# Mutating a minibinder against TIM50

The binder covers a surface of strands, loops and helices on the FCP1 homology domain of TIM50, a mitochondrial inner membrane import translocase subunit from Kluyveromyces lactis. This surface mixes tryptophans and tyrosines with positively charged side chains. The 64-residue binder meets it with two helices and the long loop between them. All structures and effects on binding are computed rather than measured, and may be mistaken.

Target sequence: PYQRPLTLVLSLEDLLVHSEWTQQSGWRTAKRPGVDYFLGYLSQYYEIVLFSSNYMMYAEKIAEKLDPIHAFITYNLFKEHCLYKDGVHIKDLSKLNRDLGKVLIIDTDENSFKLQPENAIYLEPWDGKADDRLLRLIPFLEYL

Starting binder sequence: QRGRRAMSKLEQLLEPMLEEILRNPGSASSASIRGEPGPDDIQVEFTVEEAERLLAQIRADDAQ

Co-folded model of the target and the binder:
Amino acid sequence: PYQRPLTLVLSLEDLLVHSEWTQQSGWRTAKRPGVDYFLGYLSQYYEIVLFSSNYMMYAEKIAEKLDPIHAFITYNLFKEHCLYKDGVHIKDLSKLNRDLGKVLIIDTDENSFKLQPENAIYLEPWDGKADDRLLRLIPFLEYL
Amino acid sequence: QRGRRAMSKLEQLLEPMLEEILRNPGSASSASIRGEPGPDDIQVEFTVEEAERLLAQIRADDAQ
């Protein structure tokens, strides 16, 4: 209760949203079930940083739809903020100007957190089908 | 060394989507949903200028 809150870094694609293009539907981006509750509830306990490995000009539009009142997500980072090395984009947590002992990242791409794997929770990429995985994470994140 | 780096599935879809927006600027200033959108769908809209700039960025990255 007297410590600075933890920082929760969340990936965007296939963690919080899923996009597909099909002949029948065209381009679709769907919110993962429970994402609004997940962000709203956890923002009371964590500094939330959204870190997408996609381009800012695309991903910022999705971030705006997820948090249109700018109440839950403290700031956003994008592909332009990743370290590019050996053909992959890495979300280098040392650049957040935070104590790494108080940073947690949740991502679906192990390359994203390979510089600080001890700070990471890996989740399988969401395939767009209804599930409750975000809601099941909440008890774990409350314990921390 | 390579002239292109690995792209995610989403990045592979962005370029053709942006090209379609630029081909049909009066009819698609956004990433289109054909038919009615679902209640949890997010609409993503691009102006012609935004689509041009993002496409140029993607192509510049692909050349590296």

Each mutant is built from the best design so far and compared with it. Mutations carry forward only where stated, and residues belong to the binder unless labelled as the target's.

## The long loop and its flanking helices

S32A/I33S/D40N alters the loop, where S32 grazes target W27, I33 rests against target R28, and D40 shares a backbone hydrogen bond with target K31. Predicted binding is essentially unchanged. A32 gains a backbone bond to target W27, while S33 gives up the isoleucine's packing, so the two effects may cancel. N40 keeps the backbone bond.

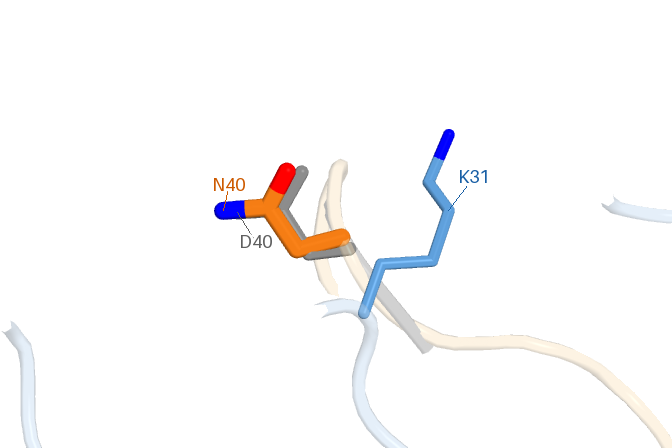
D40N beside target K31, with the old side chain gray, the new one orange and target residues blue. Dashes in these pictures mark polar contacts in a single prediction; a bond that most other predictions lack is treated as absent in the text.

S32A/D41E/Q43P combines the same alanine with changes at D41, which forms a salt bridge with target R28, and Q43, which skims target K65. Predicted affinity is higher, and this becomes the best design so far. E41 keeps the bridge and also reaches target T29, while A32 again bonds to target W27. The longer acid may fit better and proline may stiffen the loop, but neither effect is isolated.

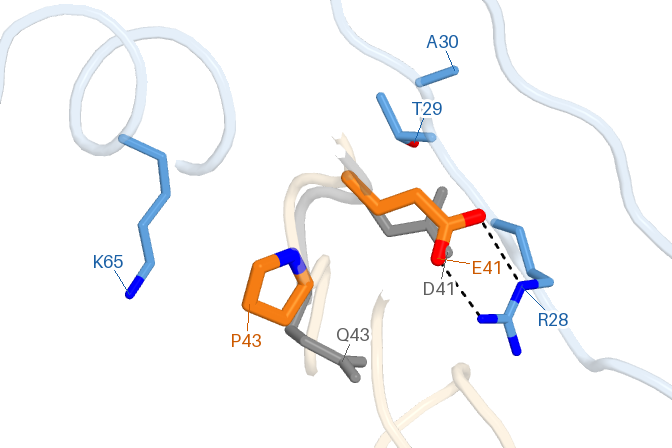
D41E and Q43P with target R28, T29, A30 and K65.

In K9R/D40N/Q57L, K9 starts without a steady partner, D40 bonds to the backbone of target K31, and Q57 touches target Y55 and hydrogen-bonds to target E80. The modelled interface is about as good as before. Salt bridges form from R9 to target E20 and from D61 to target K79, perhaps offsetting the hydrogen bonds lost at positions 32 and 57.

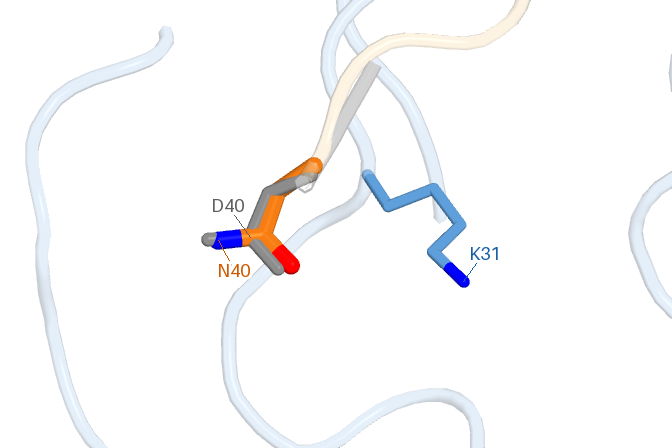
D40N next to target K31.

A6P/E41D/E45D replaces A6, backbone-bonded to target G87; E41, against target R28 and T29; and E45, whose backbone bonds to target K61. Predicted binding is reduced. Proline has no amide hydrogen to donate, which may explain why P6 loses its hold. D41 retains the salt bridge but not the packing with target T29, and D45 bonds as before.

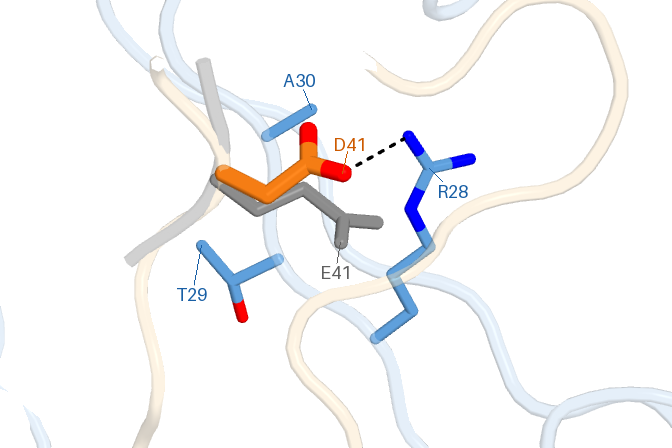
E41D with target R28, T29 and A30.

P16V/D40N/Q57L changes P16, which has no lasting target contact, along with D40 at target K31 and Q57 at target Y55 and E80. The modelled interface improves slightly, and all three mutations carry forward. V16 now lies against target W21. Since the other two mutations were neutral alongside K9R, valine is the likeliest contributor, through this contact or by removing a proline from the first helix.

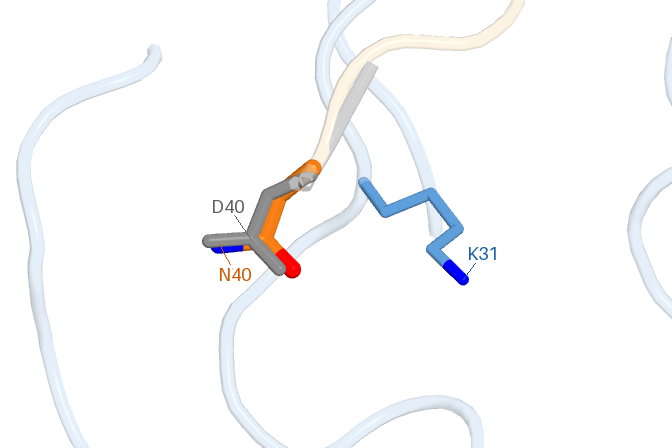
D40N and target K31.

L13D/E41D/R53E places acids where L13 meets target W27, E41 meets target R28 and T29, and R53 meets target M57. Predicted affinity hardly moves. D13 touches both target W21 and W27, E53 stays against target M57, and D41 keeps only its salt bridge. Small gains and losses may balance.

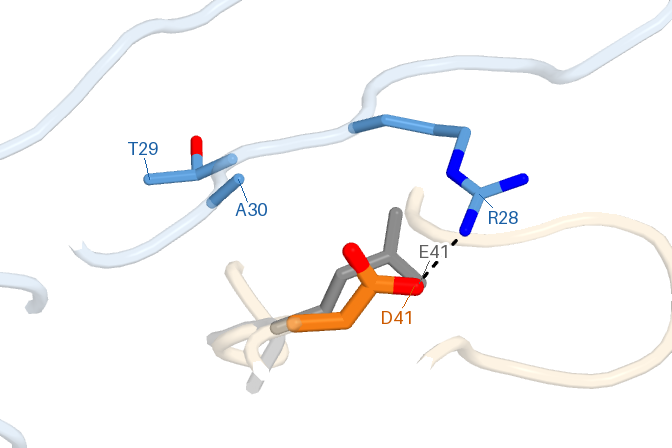
E41D beside target R28, T29 and A30.

## Around the target's tryptophans and tyrosines

M17I/L57M/D61L involves both helices. M17 sits against target W21 and W27, L57 and D61 touch target Y55, and D61 also hydrogen-bonds to that tyrosine and pairs with target K79. Predicted affinity is far lower. All three replacements keep their aromatic neighbours, but L61 can make neither polar interaction. That loss is a plausible cause, though branched I17 may also fit the helix poorly.

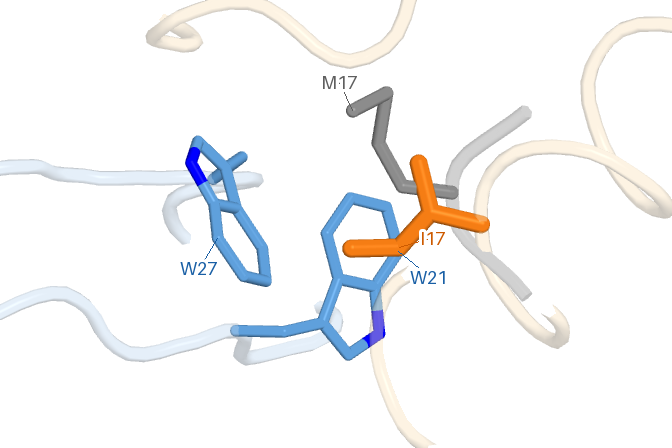
M17I with target W21 and W27.

I33A/L54F/D62V shortens I33 at target R28, enlarges L54 at target Y55 and M57, and replaces D62, which has no regular partner. It is predicted to diminish binding slightly. A33 still touches target R28, and F54 adds target Y58. Meanwhile L10, R34 and I42 each lose some packing, suggesting a small cost in overall fit.

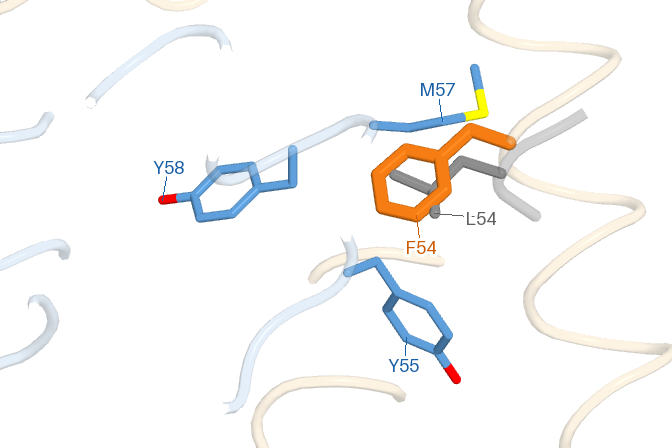
L54F among target Y55, M57 and Y58.

In I42H/V44M/E50Q, the original I42 nestles among target T29, K31, K65 and L66, V44 contacts target W27, Y58 and I62, and E50 pairs with target K61. The mutant is predicted to destabilize the complex greatly. It cannot be placed reliably, so its contacts are unknown. Polar histidine and longer methionine may not fit these sites, and glutamine lacks the charge for a salt bridge.

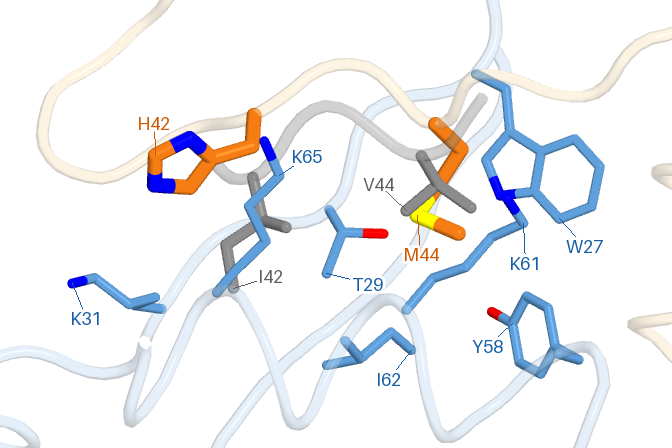
V44M and I42H with target W27, T29, K31, Y58, I62 and K65.

I42L/E45P/L57R puts leucine in the same I42 site, and changes E45, backbone-bonded to target K61, and L57, beside target Y55. Predicted binding is about the same, although the binder shifts. L42 preserves most of the isoleucine's contacts, P45 meets target W27, Y58 and I62, and R57 pairs with target E80. Losses elsewhere, including the bridge from E11 to target K79, may cancel these gains.

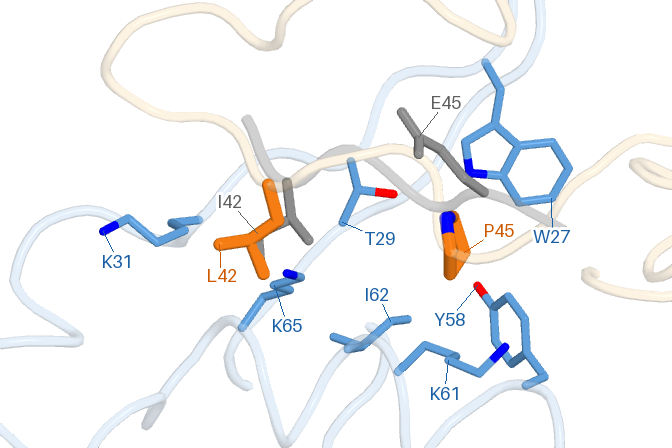
I42L and E45P with target W27, T29, K31, Y58, K61 and I62.

R34N/P43D/F46E affects R34, which hydrogen-bonds with target Q23, S25 and R28; P43, which only brushes target K65; and F46, which leans on target Y58 and K61. Predicted binding is sharply reduced, and the binder's position becomes uncertain. Trading an aromatic ring for a charge could remove important packing, but the other two mutations could also reshape the loop.

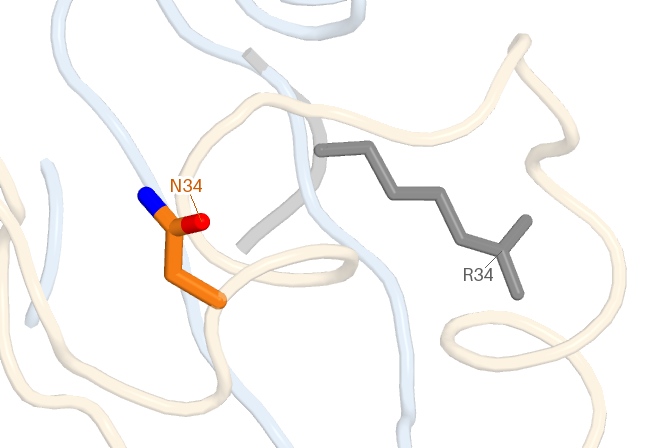
R34N, with the earlier binder superimposed on the mutant's pose.

## Along the target's strands

L10W/A32F/E41W introduces aromatic rings where L10 touches target E13 and W27, A32 bonds to the backbone of target W27, and E41 pairs with target R28. The modelled interface deteriorates severely. W10 leaves target W27 for target D14, H18 and S19, F32 loses the backbone bond, and W41 cannot form a salt bridge. L14 and M17 also lose tryptophan contacts, suggesting that the added bulk displaces the first helix.

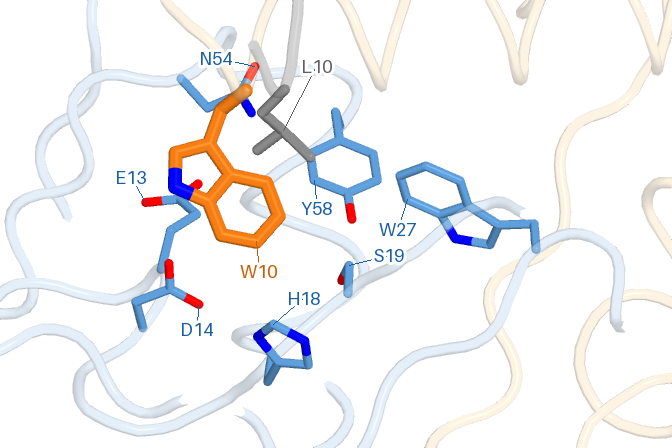
L10W with target E13, D14, H18, S19 and W27.

I33S/E41D/R53E revisits I33 at target R28, E41 at target R28 and T29, and R53 at target M57. Predicted affinity is lower. S33 finds no steady partner, and A32 and R34 lose backbone bonds. The two acidic substitutions were tolerated alongside L13D, so serine may loosen the loop here, though it too appeared in a neutral mutant and context probably matters.

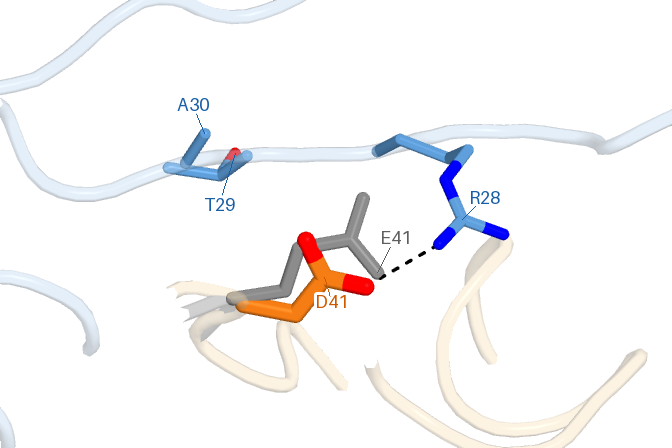
E41D near target R28, T29 and A30.

I33L/R34K/L54F changes I33 at target R28, R34 along target Q23, S25, G26 and R28, and L54 at target Y55 and M57. Predicted binding is effectively unchanged. K34 reproduces the arginine's contacts, probably because several run through the backbone and lysine is also long and positive. L33 makes only glancing contact, while F54 again reaches target Y58.

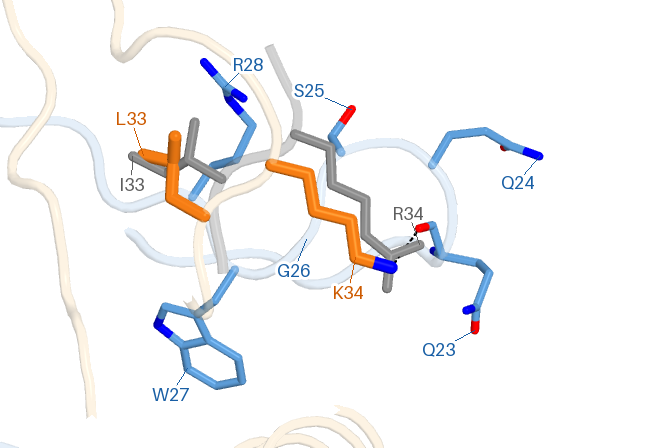
R34K and I33L along target Q23 to R28.

In A32E/N40I/I42T, the three original residues make backbone bonds with target W27, K31 and T29, respectively, and I42 also tucks against target K65 and L66. The combination is predicted to diminish binding greatly, leaving no dependable picture of the complex. Threonine may be too small and polar for a site that accepts isoleucine or leucine, although the other mutations may share the blame.

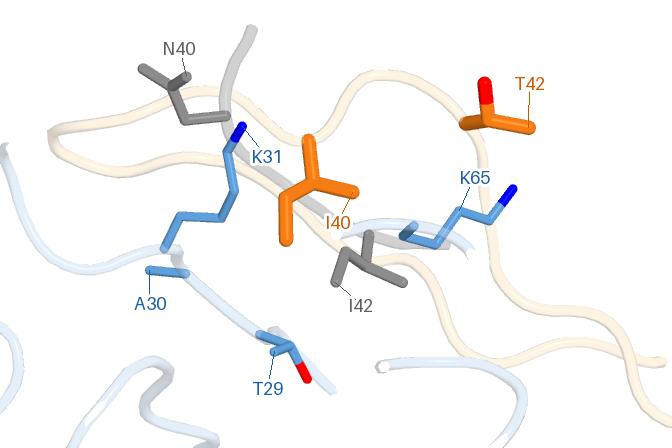
I42T and N40I with target T29, A30, K31 and K65, the earlier binder overlaid on the new pose.

## The first helix and the ends of the loop

E11W/M17Y/F46I replaces E11, which touches target Y55 and pairs with target K79; M17, at target W21 and W27; and F46, at target Y58 and K61. It is predicted to destabilize the complex. Each new side chain keeps the same neighbours, but the salt bridge disappears, as do hydrogen bonds from A32 and R34. These polar losses may account for the decline.

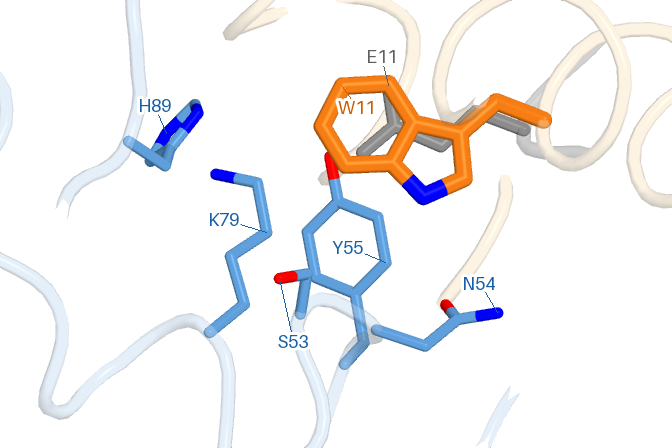
E11W with target S53, N54, Y55, K79 and H89.

K9R/L13D/S30L changes L13, which rests on target W27, and two residues without persistent target contacts. It is predicted to boost binding and becomes the best design so far. D13 touches target W21 and W27, E20 gains a hydrogen bond to target Q23, and L54 reaches target Y58. However, R9 and L30 have no steady partners, and L13D was earlier part of a neutral mutant, so the contacts do not clearly explain the gain.

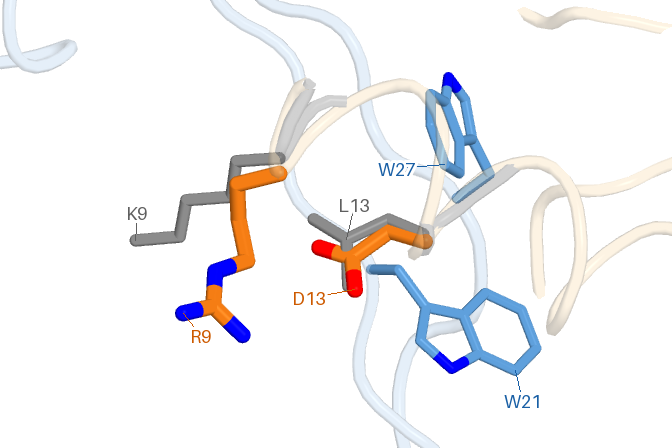
L13D and K9R with target W21 and W27.

D13W/I42N/F46E alters D13 at target W21 and W27, I42 among target T29, K31, I62, K65 and L66, and F46 at target K61. Predicted affinity is much lower, and no trustworthy arrangement emerges. Earlier mutants with a polar residue at position 42 or with F46E fare similarly, which points to lost hydrophobic packing without singling out either site.

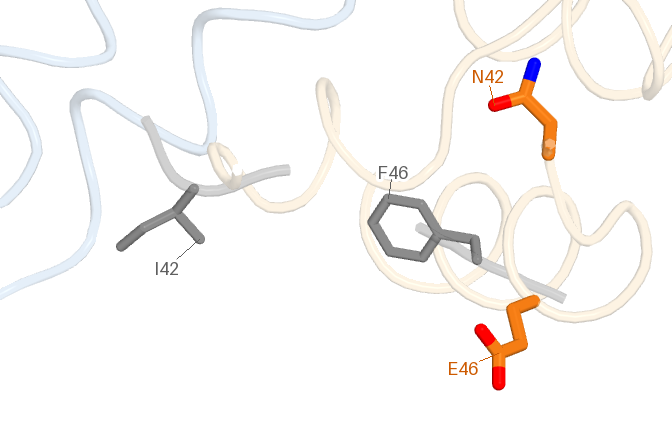
I42N and F46E, with the earlier binder overlaid on the mutant's pose.

## What this surface wants from a binder

The best design overall carries K9R/L13D/P16V/S30L/S32A/D40N/D41E/Q43P/Q57L. Its predicted binding is greatly improved over the start, and its interface is modelled with confidence.

Final binder sequence: QRGRRAMSRLEQDLEVMLEEILRNPGSASLAAIRGEPGPNEIPVEFTVEEAERLLALIRADDAQ

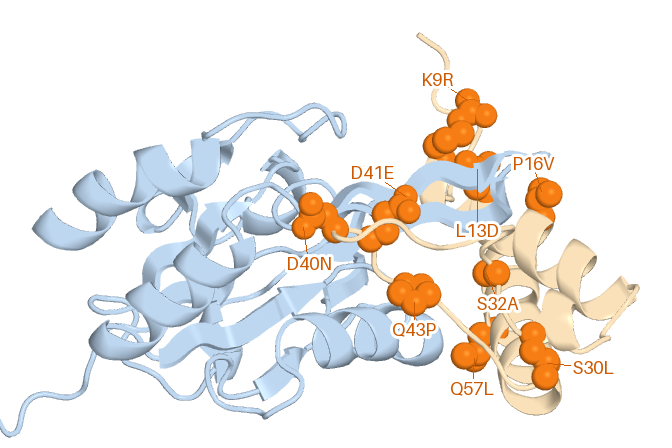
The final complex, with the target pale blue, the binder pale orange and side chains that differ from the start as orange spheres.

The predictions favor moderately sized hydrophobic side chains on the first helix, with L10, L14, V16 and M17 covering target W21 and W27. On the second helix, L54, L57 and I58 gather around target Y55. Acids suit the surrounding positive charges: E11 and D61 for target K79, E41 for target R28, and E50 for target K61.

In the loop, the predictions favor backbone bonding to the target's strands, with a small residue at 32 and a long basic one at 34. They also favor hydrophobic anchors: isoleucine or leucine at 42, valine at 44 and phenylalanine at 46. Position 40 accepts aspartate or asparagine.

Because the mutations come in groups, these preferences remain inferences. The largest predicted losses argue against a polar residue at 42, an acid at 46, removal of the acid at 61, and large aromatic rings together at 10, 32 and 41.